Student: A phenylalanine sits on a strand at this site on a DUF5629 domain-containing protein from Pseudomonas. What does a minibinder need there?

The target: MSRTLIDALEQADMLEVEGLHAFEFDLYEVEADDDIELEVRALEGKQQLCWAFNHAELLAARYDEEQDLWVVTQDGKEYWVRCYDAYGAEGDDA

The starting binder: SREEKLKEVYEGMGEQFLDYVEDIMEERGVSEEDKEEVKQRFEELMKRIIASIEAGEDVTKDDLVRAFEEFLRENLGEEVLEEFEALR

Tutor: That is target Phe23, and the binder meets its surroundings mainly through helix 1. All structures and binding outcomes here are computed, not measured. Each design modifies the best so far, called the template.

Student: Rate p.Met13Thr with p.Phe17Arg: helps, hurts, or neutral?

Tutor: Hurts, by prediction. In helix 1, Met13 rests against target His21 and Phe23, and Phe17 against that same phenylalanine. The new design has no reliable placement. Lost hydrophobic cover is a plausible cause, but neither substitution is isolated.

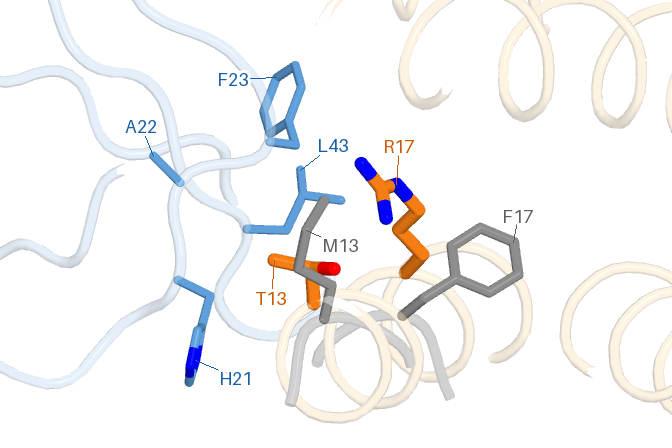
Substitutions p.Met13Thr and p.Phe17Arg, with old side chains gray, new ones orange, and target His21, Ala22, Phe23 and Leu43 blue. The close-ups each come from a single predicted structure, whose polar contacts are dashed; a bond that most other predictions lack is treated as absent in the text.

Student: Should p.Val9Ala with p.Glu27Asp bind worse than the template?

Tutor: No, it is predicted to bind about the same, so the template stays. In helix 1, Ala9 keeps target Met14 and Tyr84 but loses His21, while Asp27 preserves the salt bridge to target Lys46.

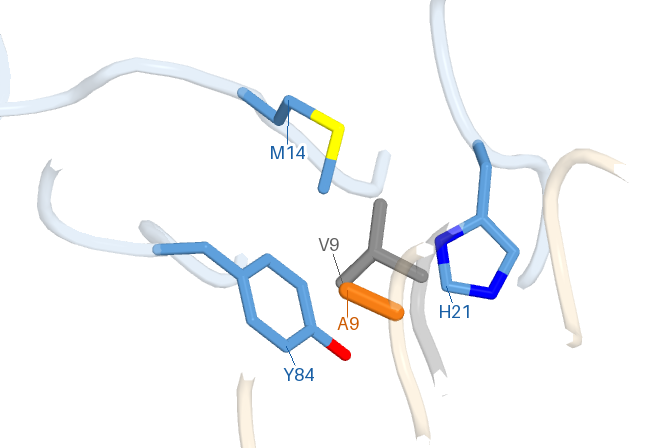
Substitution p.Val9Ala beside target Met14, His21 and Tyr84.

Student: Tell me plainly whether p.Met13Asn helps or harms binding.

Tutor: Harms, in the model. Methionine packs against target His21 and Phe23, whereas asparagine only grazes them and Ala22. A short polar side chain probably covers those rings poorly.

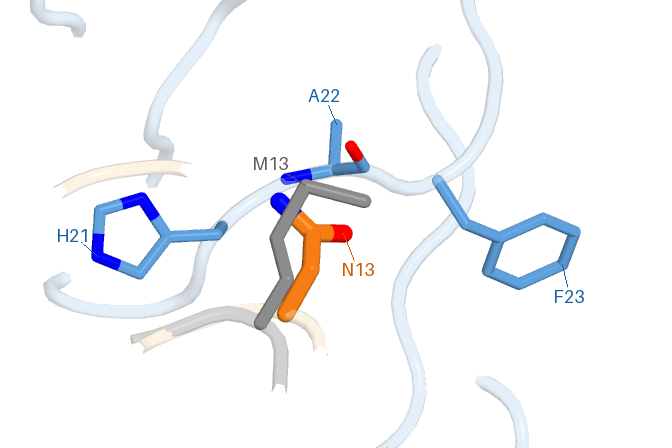
Substitution p.Met13Asn beside target His21, Ala22 and Phe23.

Student: How does p.Asp19Ala rate?

Tutor: Neutral, as computed, and it is not kept. Either side chain at this helix 1 position merely brushes target Gly45, so the charge seems dispensable.

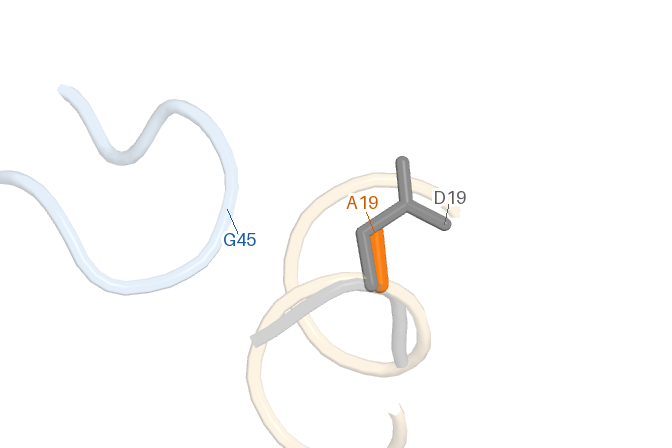
Substitution p.Asp19Ala beside target Gly45.

Student: Should p.Tyr10His bind worse?

Tutor: No, it is predicted to bind far better, and becomes the template. Both rings lie against target Met14 from helix 1. Binder Arg2 gains a hydrogen bond to the backbone of target Ala86, while binder Phe84 loses target Leu43. These shifts do not readily explain so large a gain.

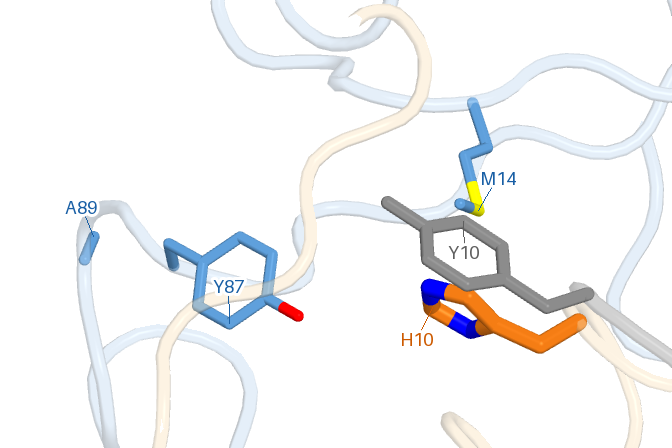
Substitution p.Tyr10His with target Met14, Tyr87 and Ala89.

Student: Does p.Gln16His help or harm?

Tutor: It harms predicted binding greatly. Like glutamine, histidine in mid-helix 1 touches target Leu20 and His21 and hydrogen-bonds to the latter's backbone, so its own contacts leave the drop unexplained. Elsewhere, binder Val9, His10 and Arg88 lose target His21, Met14 and Phe23 respectively, while other contacts form, suggesting a shifted fit.

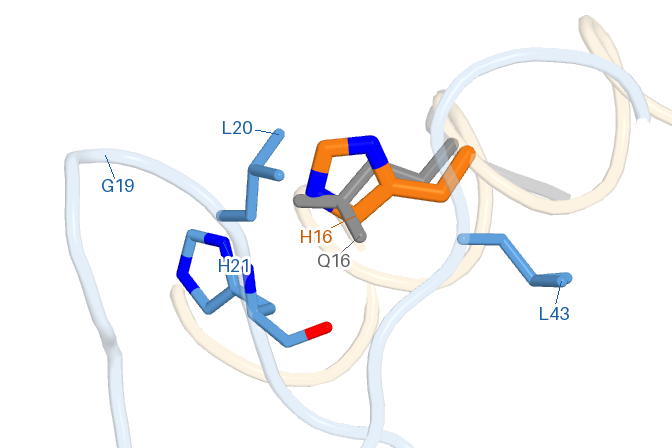
Substitution p.Gln16His with target Gly19, Leu20, His21 and Leu43.

Student: Rate p.Leu6Met with p.Tyr20Gln.

Tutor: The pair hurts badly in the model. In the template's helix 1, Leu6 meets target Ala86 and Tyr87, and Tyr20 lies across target Leu43, Gly45 and Lys46. The new design cannot be placed confidently. Losing the broad ring may matter, but either substitution could be responsible.

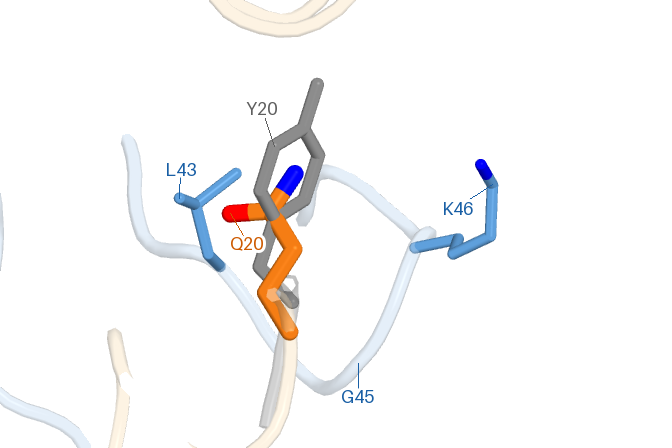
Substitution p.Tyr20Gln with target Leu43, Gly45 and Lys46.

Student: Would p.Lys61Arg bind worse than the template?

Tutor: No, it is expected to bind better, and is carried forward. From helix 3, lysine already hydrogen-bonds to the backbone of target Phe23. Arginine keeps that bond, adds one to the backbone of target Asp13, and trades packing against target Phe23 for Asp13 and Phe25, retaining Met14. Its branched, donor-rich tip probably suits these backbone carbonyls.

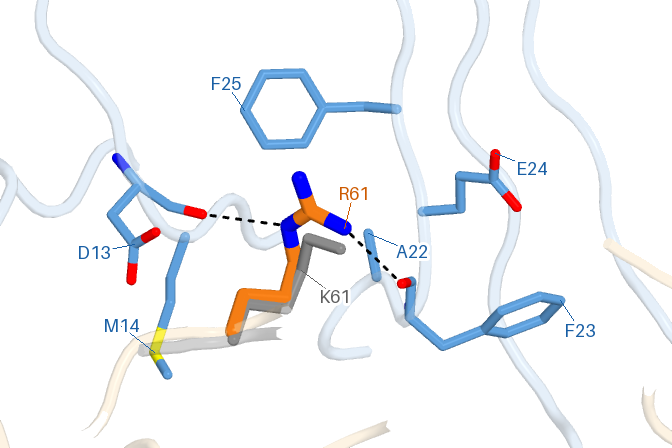
Substitution p.Lys61Arg with target Asp13, Met14, Phe23 and Phe25.

Student: Plainly, does p.Met13Leu with p.Asp62Arg help or harm?

Tutor: Helps, by prediction, and both enter the template. Leu13 keeps target His21 and Phe23 but drops Met14. Binder Phe17 gains target Phe23 and Leu43, and binder Arg61 also reaches that phenylalanine. Position 62, in helix 3, makes no lasting contact either way. Snugger packing may explain the gain, though credit belongs to the pair.

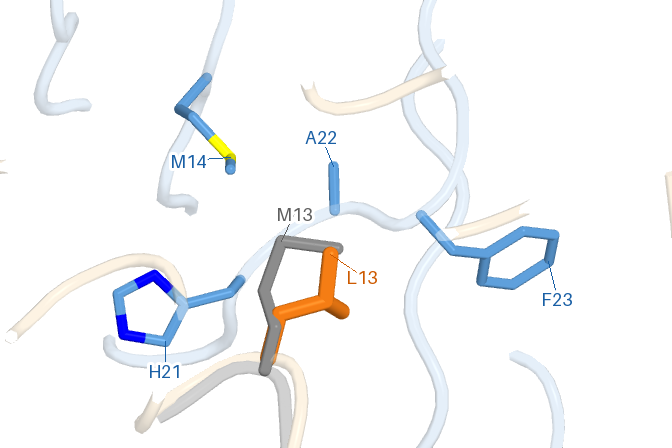
Substitution p.Met13Leu with target Met14, His21, Ala22 and Phe23.

Student: Rate p.Arg61Asn with p.Leu87Met: helps, hurts, or neutral?

Tutor: Hurts severely, as modelled. Asn61 keeps target Met14 and bonds to the backbone of Ala22, but loses target Asp13, Phe23 and Phe25. In helix 4, Met87 retains target Gln48 and adds Gln47. The lost arginine network is the likelier cause, although it is not isolated.

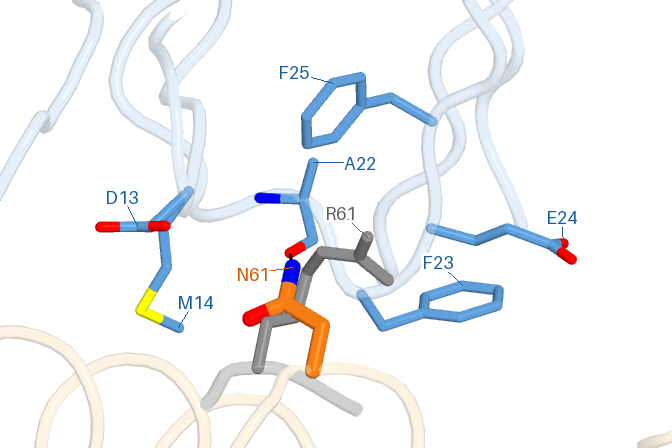
Substitution p.Arg61Asn with target Asp13, Met14, Ala22, Phe23 and Phe25.

Student: Should p.Gln16Tyr bind worse?

Tutor: Yes, far worse, by prediction. In this template, Gln16 hydrogen-bonds to the backbones of target His21 and Leu43. Tyrosine touches both, along with Leu20, but forms neither bond. The slender amide apparently fits where rings do not.

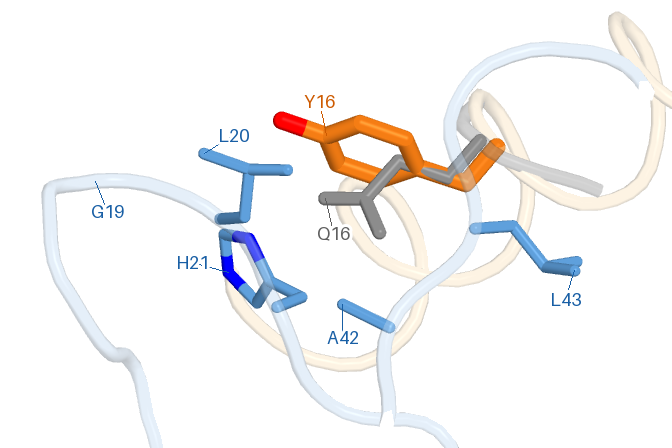
Substitution p.Gln16Tyr with target Leu20, His21 and Leu43.

Student: Tell me whether p.Arg2Gln with p.Gln16Met helps or harms.

Tutor: Harms, in the model. At the start of helix 1, Arg2 bonds to the backbone of target Ala86 and touches Tyr87 and Asp92, while Gln2 only skims that loop. Met16 settles against target Phe23, Ala42 and Leu43 without glutamine's bonds. Lost hydrogen bonding at either position could contribute.

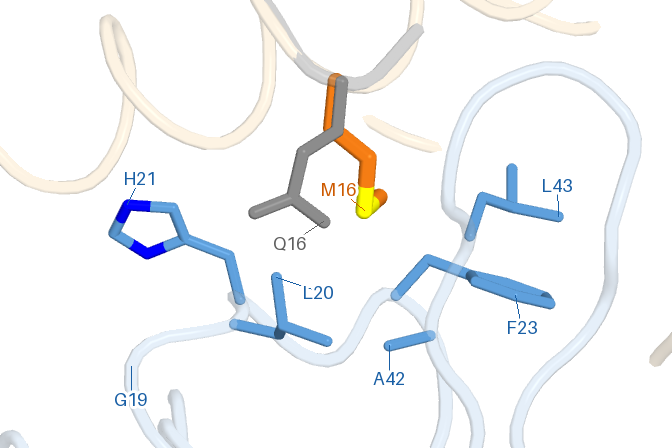
Substitution p.Gln16Met with target His21, Phe23, Ala42 and Leu43.

Student: How does p.Val9Thr with p.Tyr20Glu rate?

Tutor: It hurts predicted binding greatly. Thr9 retains all of valine's partners, whereas Glu20 keeps target Leu43 but loses Lys46, forming no salt bridge despite the opposite charges. That points toward the missing ring, though placing a polar threonine against the target may also cost something.

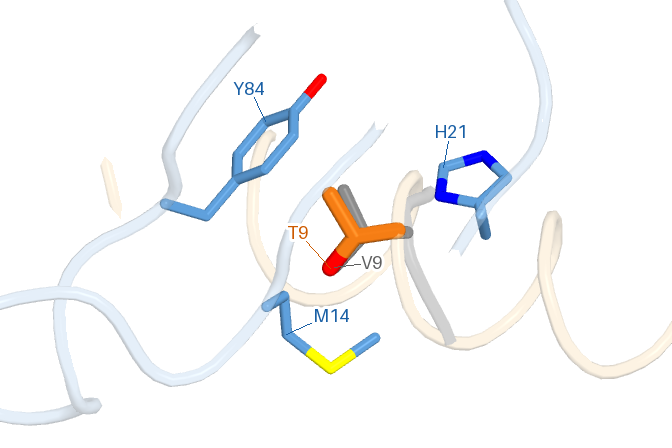
Substitution p.Val9Thr beside target Met14, His21 and Tyr84.

Student: Would p.Leu13Tyr with p.Glu27Ile bind worse than the template?

Tutor: Yes, worse, as computed. Tyr13 leaves target Phe23, gaining Met14 and a bond to Ala22's backbone, while binder Val9 loses its contacts. Ile27 still touches target Lys46 but cannot form the salt bridge. Crowding and lost charge pairing are both plausible.

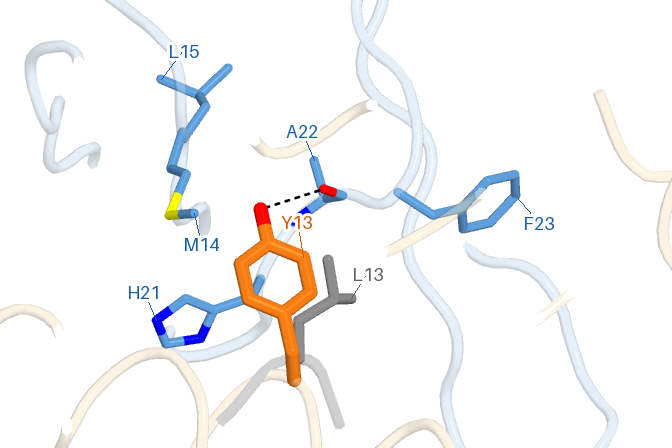
Substitution p.Leu13Tyr with target Met14, His21, Ala22 and Phe23.

Student: Does p.Leu13Gly help or harm?

Tutor: It harms modelled binding severely. Glycine loses target Phe23 and scarcely reaches His21, and binder Val9 and His10 shed contacts too. Removing the side chain probably leaves a gap and may loosen the helix.

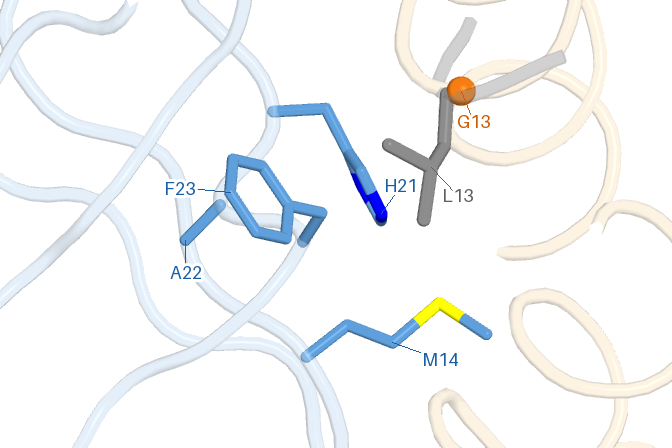
Substitution p.Leu13Gly with target Met14, His21, Ala22 and Phe23.

Student: Rate p.Arg2Pro with p.Val9Ala.

Tutor: Neutral, by prediction, so the template stays. Pro2 gives up arginine's hold on target Ala86, Tyr87 and Asp92, and Ala9 again loses target His21. Those contacts seem expendable, although binder Leu13 gaining target Met14 may compensate.

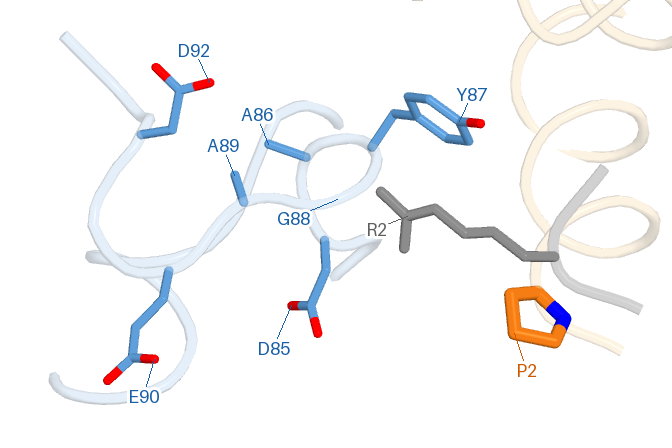
Substitution p.Arg2Pro with target Ala86, Tyr87 and Asp92.

Student: Which design is best overall?

Tutor: The one carrying p.Tyr10His, p.Met13Leu, p.Lys61Arg and p.Asp62Arg. It is predicted to bind far better than the start, with a confidently modelled interface.

Its sequence: SREEKLKEVHEGLGEQFLDYVEDIMEERGVSEEDKEEVKQRFEELMKRIIASIEAGEDVTRRDLVRAFEEFLRENLGEEVLEEFEALR

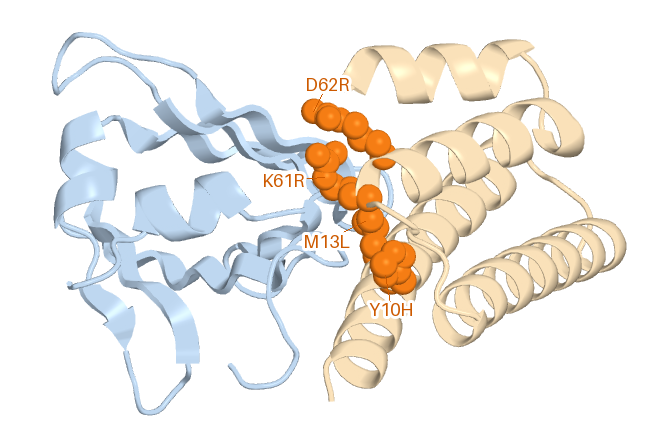
The final complex, with the target pale blue, the binder pale orange, and side chains that differ from the start as orange spheres.

Student: What does this target want from a binder?

Tutor: The predictions favor hydrophobic cover around target Phe23, flanked by hydrogen bonds to the target's backbone. On the binder, that means a medium-sized nonpolar residue such as leucine at 13, glutamine at 16 and arginine at 61. Histidine is strongly favored over tyrosine at 10, for unclear reasons. Paired substitutions suggest, less firmly, keeping aromatic rings at 17 and 20 and an acid at 27 facing target Lys46.

Binder positions 2 and 19 appear more forgiving, and 9 accepts alanine. The predictions argue against glycine or short polar residues at 13, against rings at 16, and more tentatively against tyrosine at 13, methionine at 16 or a short side chain at 61.